The target is a thioredoxin domain-containing protein from Nitrospirota, and the sequence used here may represent a single domain of it.

Target sequence: MMKGHLFRTVVAMSLLLLVQSTQARAGPATATEDGRVRGRADAPITLIEYSDFTCGWCVKFFQATWPRLQAKYIDTGKVRFIYRDYPRADQGVGVEAAVAARCAGAQGRYWPMHDRLFSQGGRLDAGSFKGYAKAIGLDQTAFAKCFDERQYLESIFQDRQEANRWGFHGTPGFILTRTVGGPTEKEPAIAIPGAVPFEEFAEEIDRLLATGPRSQGEPTEPHGSTALAQNSQFIIH

Its partner is a minibinder of 69 residues, which begins as: MRRIDYDEYMRRLNESPFPRFRRRIVVRDGRTYYFNIILYDDDGRAAVEVVTDDGRIYYFEEPYRDLLR

Computed backbone of the complex, before any changes:
Amino acid sequence: MMKGHLFRTVVAMSLLLLVQSTQARAGPATATEDGRVRGRADAPITLIEYSDFTCGWCVKFFQATWPRLQAKYIDTGKVRFIYRDYPRADQGVGVEAAVAARCAGAQGRYWPMHDRLFSQGGRLDAGSFKGYAKAIGLDQTAFAKCFDERQYLESIFQDRQEANRWGFHGTPGFILTRTVGGPTEKEPAIAIPGAVPFEEFAEEIDRLLATGPRSQGEPTEPHGSTALAQNSQFIIH
Amino acid sequence: MRRIDYDEYMRRLNESPFPRFRRRIVVRDGRTYYFNIILYDDDGRAAVEVVTDDGRIYYFEEPYRDLLR
């Protein structure tokens, strides 16, 4: 019985397994485009909302503050706005609303669904989400499959874990930072806990716009610190 | 604790001159409740939003004294 010993010395062809040396993400505008970004992708300032579609404070922000923020900062290319999910419970209408918005986003219709959900607020009905999908012109079969399978549920709770890591204890919570260069030890992100008035957002945004990314060479800024603890809307217990 | 509806809760939220936000988590009878509390200074009452662990939402009015004790 012959067992053939096949020793093949494969001459190592120099297959150039070059890792691409080009870091395309060095550009500041390459934020994840998951359909949950509003405004110019390259806006110098990023505002992130961690929110629940059923929260009365989140509804107040959407109705009372958001229109002025959008007009002054988002529509003018100064701020890009990111929505992240922060459902207060693990199930029910708030979670289902988050799934519905994500499933609409899968069809390029995140913001139409987002805005419709907030117009309902605490009147959201568990049976209504497929009707909302129809009203905004979604593919009904694709939406129903995505929604009934809860395809985004893990990602929704990852957003909530991110909000918890910021130290938010309620909804809404906001992170304000430079789009390029992000938070640093010397210029940390600004956390805004709650639905504060427009003027408090505007103060922090205008300060960032005025100081620019190169302010590190200046003396300590007269306003010195993040505004987190000095905003009027947090509760410690 | 007196139950109120969503429209009354939102009216109080929008009209309060001194809104303060408080979150509280309570476990009772094996269920978890998530409280969002608006404290009114002017009339000694608070408006309360409660989310249960099954995702139902309730609205209440409660005297400050009961919340502080």

The site centres on the target's Thr54, Cys55, Gly56 and Trp57, where a loop enters a helix that continues through Val59 and Lys60. Around it lie loops bearing Arg88 to Gly92, Gly121 to Arg123, His169 and Gly170, and Pro193 to Pro197. All structures and binding outcomes here are computed, and none of these binders has been made or assayed.

In the starting complex, the binder's first helix sets Tyr6 against target residues 121 to 123, pairs Asp7 with Arg123, and lays Met10 and Leu13 along the target helix. The binder's Pro19, Phe21 and Ile38 gather around target Trp57, while its Glu49 forms a salt bridge with target Arg88. Each round mutates the reference, meaning the best design so far, and is judged against it.

In round 1, p.Asn14Lys/p.Val51Gly is predicted to be severely detrimental to binding. In the reference, helical Asn14 only grazes target Lys60, and Val51 in the third strand only grazes target Arg88 and Ala89. The variant cannot be placed reliably on the target. Such light contacts hardly explain this, although glycine may destabilize the strand and lysine may be repelled by Lys60. The pair is discarded.

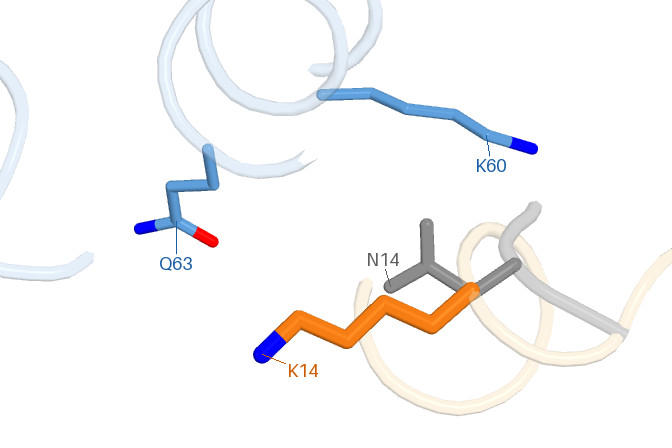
The binder's p.Asn14Lys is shown near target Lys60 and Gln63, with the old side chain gray, the new one orange and target residues blue. Throughout, dashed lines are the polar contacts of just the one model drawn; only those that persist from model to model count as bonds in the text.

In round 2, the p.Met10Phe/p.Pro19Phe/p.Glu49Arg variant falls far short of the reference in predicted binding and is dropped. Originally, Met10 rests on target Gly56 and Val59, loop residue Pro19 on Trp57, and Glu49 of the third strand pairs with Arg88. No dependable complex emerges afterwards. Facing Arg88 with another arginine is a plausible cause, but either bulky phenylalanine could contribute.

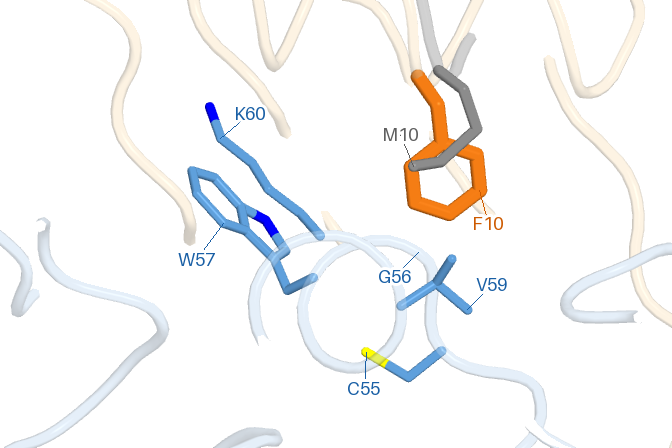
The binder's p.Met10Phe is shown near target Gly56, Trp57 and Val59, with the variant laid onto the earlier pose.

In round 3, p.Asn14Met strengthens predicted binding. Where asparagine merely brushes target Lys60, methionine lies against it. A lysine offers a stretch of hydrocarbon below its charged tip, which the longer, nonpolar side chain probably covers better. Although binder Phe21 loses touch with target Gly170, this variant becomes the reference.

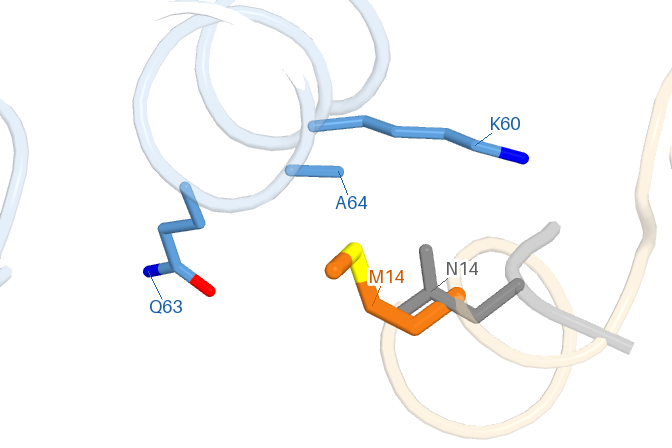
The binder's p.Asn14Met is shown with target Lys60, Gln63 and Ala64.

Round 4 introduces p.Phe18Tyr/p.Asn36Tyr/p.Ile38Asp, and the computed verdict is improved binding. In the loop after the helix, Tyr18 keeps phenylalanine's contacts with target Val196 and Pro197 and adds a hydrogen bond to Glu200, as its hydroxyl allows. In the second strand, marginal contacts become packing: Tyr36 meets target Arg88, and Asp38 meets Trp57. Binder Pro19 also gains target Ala195 and Val196, and binder Asp54 gains Gln91. The credit cannot be apportioned, and all three mutations are carried forward.

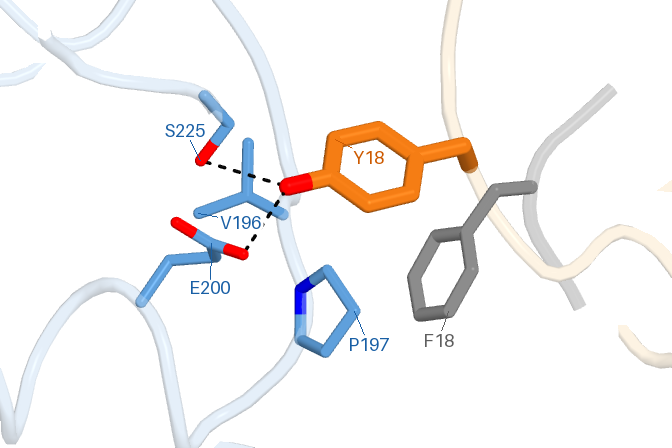
The binder's p.Phe18Tyr is shown with target Val196, Pro197 and Glu200.

In round 5, p.Asp7Gln/p.Met10Glu/p.Val51Glu is strongly detrimental to modelled binding, and no trustworthy pose remains. The mutations remove the charge that pairs Asp7 with target Arg123, replace the methionine covering Gly56 and Val59 with an acid, and add another acid where Val51 skirts Arg88. Burying a carboxylate on a nonpolar patch is likely to be costly, though that effect is not isolated. The reference stands.

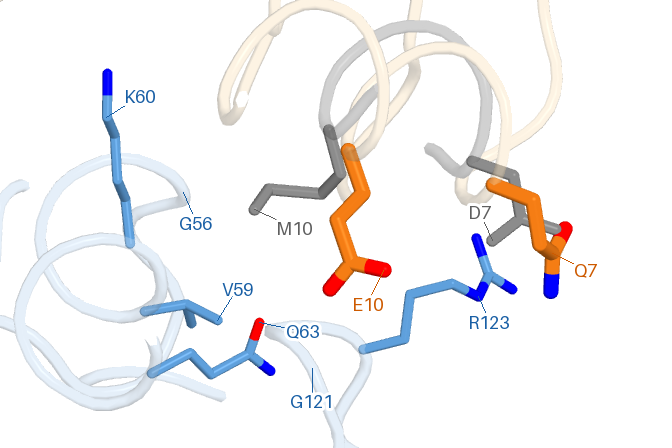
The binder's p.Asp7Gln/p.Met10Glu is shown with target Gly56, Val59 and Arg123.

In round 6, the p.Glu49Trp variant greatly underperforms the reference in predicted binding and is rejected. Tryptophan cannot reproduce glutamate's salt bridge to target Arg88, and the binder no longer takes a well-defined position. This single mutation suggests that position 49 needs its charge, its modest size, or both.

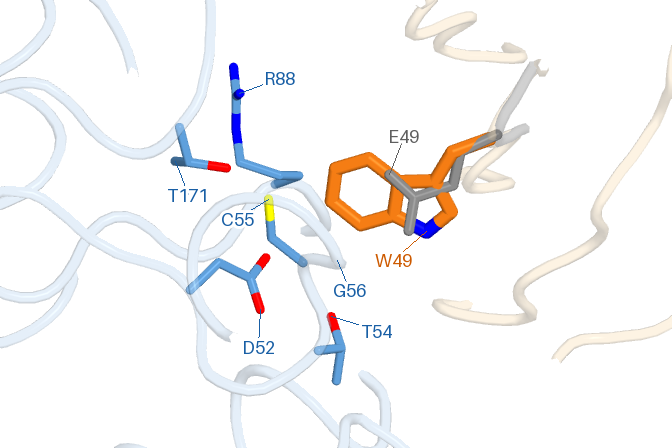
The binder's p.Glu49Trp is shown with target Thr54, Cys55, Gly56 and Arg88.

In round 7, p.Tyr59Arg sharply weakens predicted binding and is not kept. At this position in the fourth strand, both side chains make only glancing contact with target Thr54 and Gly122, so the contacts do not explain the loss. The tyrosine may help support the binder's own fold.

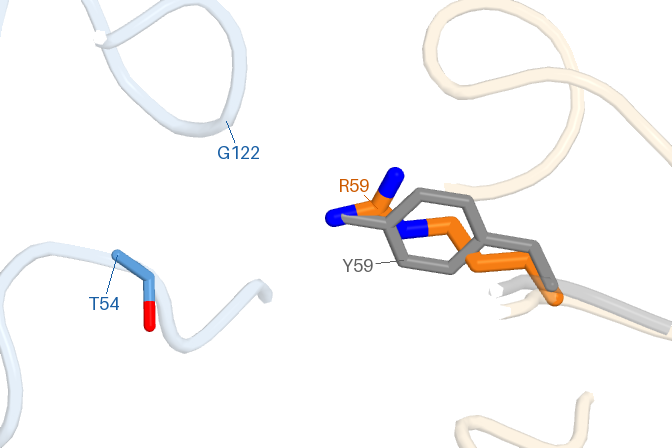
The binder's p.Tyr59Arg is shown with target Thr54 and Gly122.

For p.Met14Tyr/p.Val51Glu in round 8, the computed verdict is much worse binding. Tyr14 stays on target Lys60 and hydrogen-bonds to Gln63, while Glu51 turns valine's light touch into packing and a salt bridge with Arg88. However, Glu51 also comes close to the like charge of target Asp52, binder Tyr18 loses Val196, and binder Asp54 loses Gln91. Repulsion and lost packing may outweigh the new polar bonds. The reference is retained.

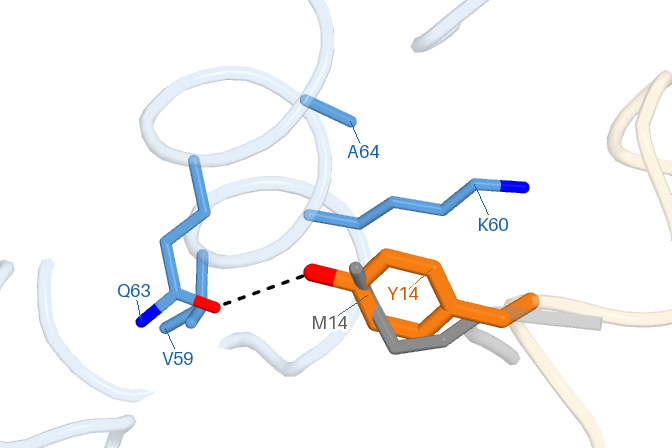
The binder's p.Met14Tyr is shown with target Val59, Lys60, Gln63 and Ala64.

In round 9, p.Leu13Ile/p.Phe21Trp is predicted to benefit binding. Ile13 keeps leucine's contact with target Trp57 and its backbone hydrogen bond to Lys60, while trading packing at Gly56 for packing at Lys60. In the first strand, Phe21 by now only skims target Thr171, whereas the larger indole lies on His169 and Gly170, plausibly using the space a glycine leaves open. Backbone hydrogen bonds also appear from binder Met14 to Lys60 and from binder Asp53 to Asp90. Both mutations enter the reference, their separate shares unknown.

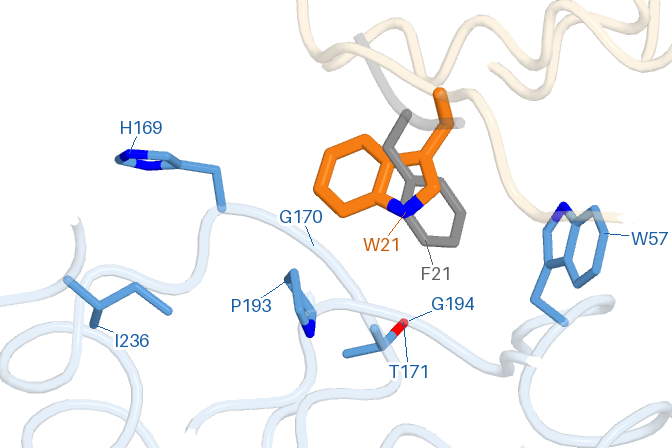
The binder's p.Phe21Trp is shown with target Trp57, His169, Gly170 and Thr171.

In round 10, the p.Glu49Tyr variant trails far behind the reference in modelled binding and is set aside. Target Arg88 again loses its acidic partner, and again no reliable complex is found. Tyrosine's hydroxyl appears to be no substitute for a carboxylate, though the ring's bulk may also matter.

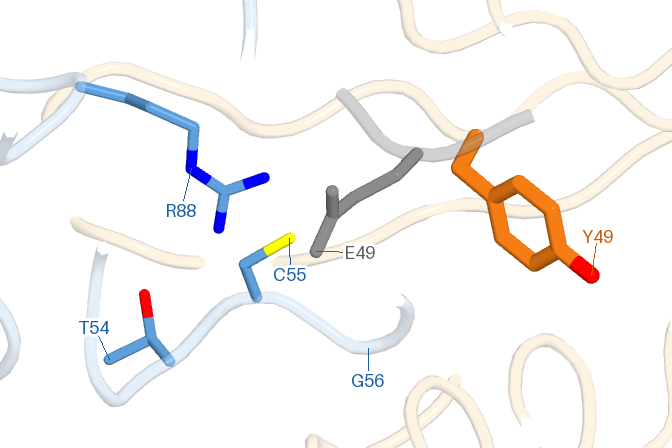
The binder's p.Glu49Tyr is shown with target Thr54, Cys55, Gly56 and Arg88, with the variant laid onto the earlier pose.

In round 11, p.Arg23Gly/p.Asp54Asn greatly weakens predicted binding. Arg23 in the first strand both leans on target His169 and hydrogen-bonds to it, and glycine does neither. In a binder loop, Asn54 only brushes target Gln91, against which aspartate packs. Binder Tyr36 gains contacts with Gly170 and Thr171, but Tyr18 no longer packs against Glu200, among other losses. Removing the arginine may cost both an anchor and strand rigidity. Neither mutation is kept.

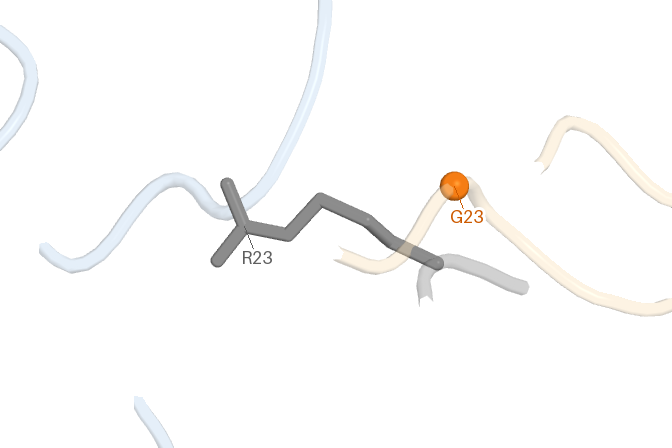
The binder's p.Arg23Gly is shown with the old binder laid onto the new pose and no target residue near enough to draw.

Round 12 brings p.Asp7Arg/p.Ile13Leu/p.Trp21Asp, and the verdict on predicted binding is a steep decline. Arg7 abandons the salt bridge with target Arg123 and finds no lasting partner. Leu13 adds Gly56 to isoleucine's contacts, and Asp21 stays on His169 but exchanges packing at Gly170 for a hydrogen bond to its backbone. The whole binder shifts, perhaps through charge repulsion and the loss of the broad indole surface. The reference is unchanged.

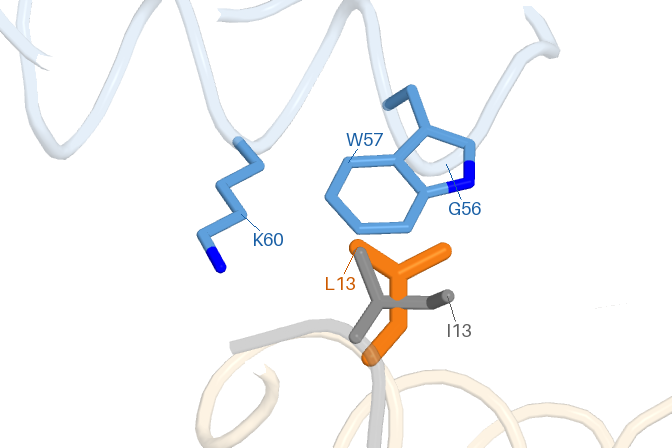
The binder's p.Ile13Leu is shown with target Gly56, Trp57 and Lys60.

In round 13, p.Asp42Glu is essentially neutral for computed binding. Neither acid makes persistent contact with the target from this loop, so an extra methylene with the same charge presumably matters little. The reference keeps Asp42.

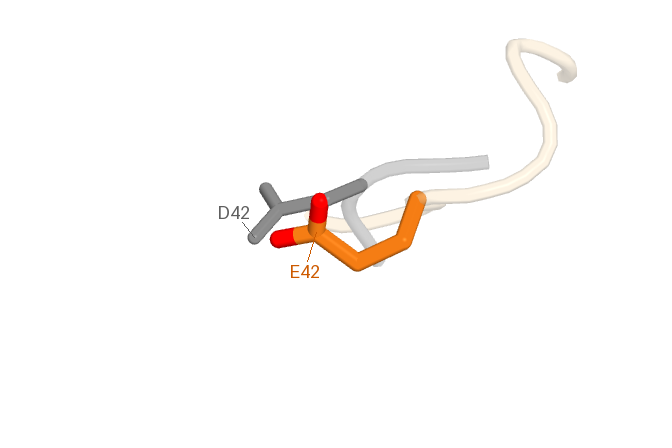
The binder's p.Asp42Glu is shown with the old binder laid onto the new pose and no target residue within drawing range.

In round 14, the p.Ile13Leu/p.Leu39Ser/p.Asp53Glu variant underperforms the reference in predicted binding and is dropped. Leu13 packs against target Gly56 in place of Lys60, and loop position 39 remains out of contact. Glu53 loses the backbone-to-backbone hydrogen bond that Asp53 makes with target Asp90. Binder Trp21 gains Gly194, but Met14 loses its hydrogen bond to Lys60, and Ser16 and Tyr18 lose packing at Trp57 and Glu200, respectively. Several small losses may be adding up.

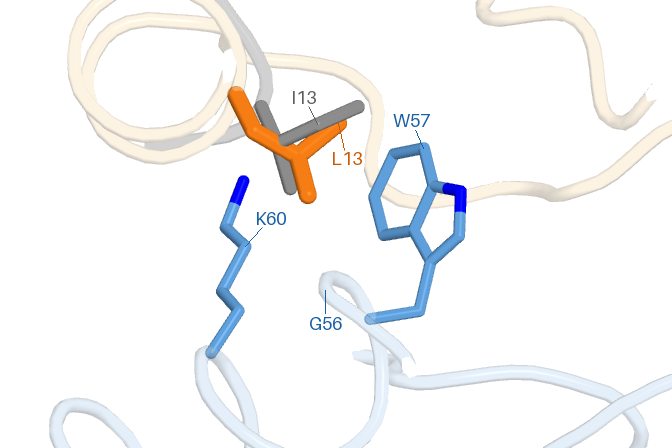
Target Gly56, Trp57 and Lys60 are drawn beside the binder's p.Ile13Leu.

In round 15, p.Pro19Leu/p.Asp54Tyr weakens modelled binding. Pro19 nests among target Trp57, Gly194, Ala195 and Val196, whereas leucine keeps only Trp57, and neighbouring Tyr18 loses its packing against Glu200. Tyr54 meets target Gln91 as aspartate does. The contacts point to proline's compact, loop-stiffening ring as the greater loss, without proving it. The pair is rejected.

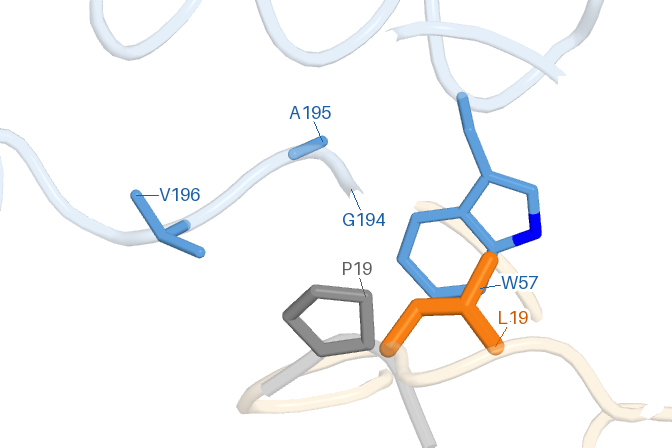
The binder's p.Pro19Leu is shown with target Trp57, Gly194, Ala195 and Val196.

For p.Ser16Ala/p.Pro17Lys/p.Tyr40Val in round 16, the computed verdict is roughly steady binding. All three lie in loops. Ala16 keeps serine's backbone hydrogen bond to target Lys60 but gives up Trp57, Lys17 settles on Pro197 where proline only grazes it, and position 40 stays clear of the target. Binder Asp53 also loses its bond to Asp90. Gains and losses may cancel, and the reference stands.

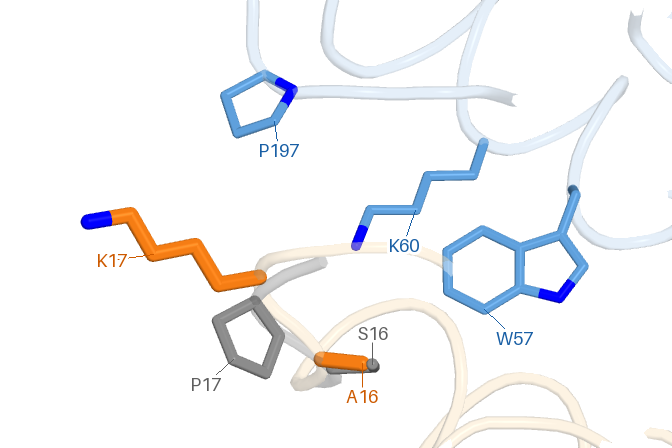
The binder's p.Ser16Ala/p.Pro17Lys is shown with target Trp57, Lys60 and Pro197.

In round 17, p.Ala47Ile is predicted to be detrimental to binding and is not adopted. Neither residue at this third-strand position holds a contact with the target, yet binder Met14 loses its hydrogen bond to Lys60 and binder Ile57 leaves Thr54. The effect seems indirect, with the larger, branched side chain perhaps disturbing the binder's internal packing.

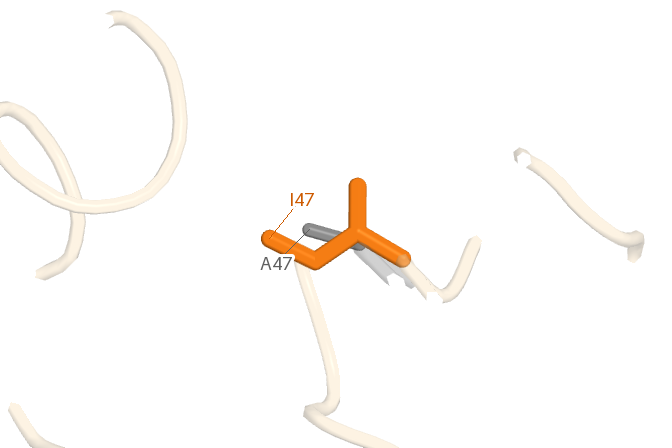
The binder's p.Ala47Ile is shown with no target residue close enough to draw.

The best design overall is the reference established in round 9, which carries p.Leu13Ile/p.Asn14Met/p.Phe18Tyr/p.Phe21Trp/p.Asn36Tyr/p.Ile38Asp. Its predicted binding is far better than that of the starting design, and its interface is modelled with confidence.

Final sequence: MRRIDYDEYMRRIMESPYPRWRRRIVVRDGRTYYFYIDLYDDDGRAAVEVVTDDGRIYYFEEPYRDLLR

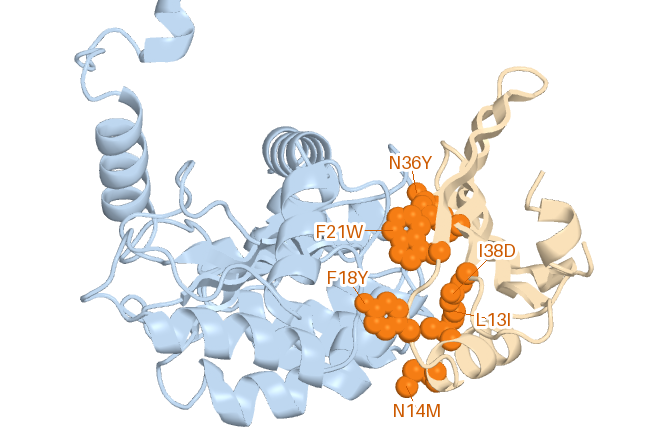
The whole final complex is shown with the target pale blue, the binder pale orange and the side chains that differ from the start as orange spheres.

For this target, the predictions favor a binder that covers the surface from Gly56 to Lys60 with aliphatic side chains, here Met10, Ile13 and Met14, and offers backbone hydrogen bonds to Lys60. They favor a compact Pro19 between target Trp57 and residues 194 to 196. Aromatic side chains suit the surrounding surface, with Tyr18 reaching Glu200, Trp21 lying over His169 and Gly170, and Tyr36 resting on Arg88, although each of these, like Asp38 beside Trp57, arrives together with other mutations. Among the binder's polar anchors, Glu49 opposite Arg88 has the clearest support. Asp7 opposite Arg123, Arg23 beside His169 and Asp53 beside Asp90 also appear worth keeping, on the evidence of combined mutations.

The predictions disfavor aromatic residues at binder position 49, arginine in place of Tyr59 and isoleucine in place of Ala47, even though the latter two positions have little or no contact with the target. Less directly, they argue against glycine in the strands, an acid at position 10 and like charges facing each other across the interface. An added hydrogen bond or salt bridge is not enough to improve predicted binding, and each should be weighed against the packing and charges around it.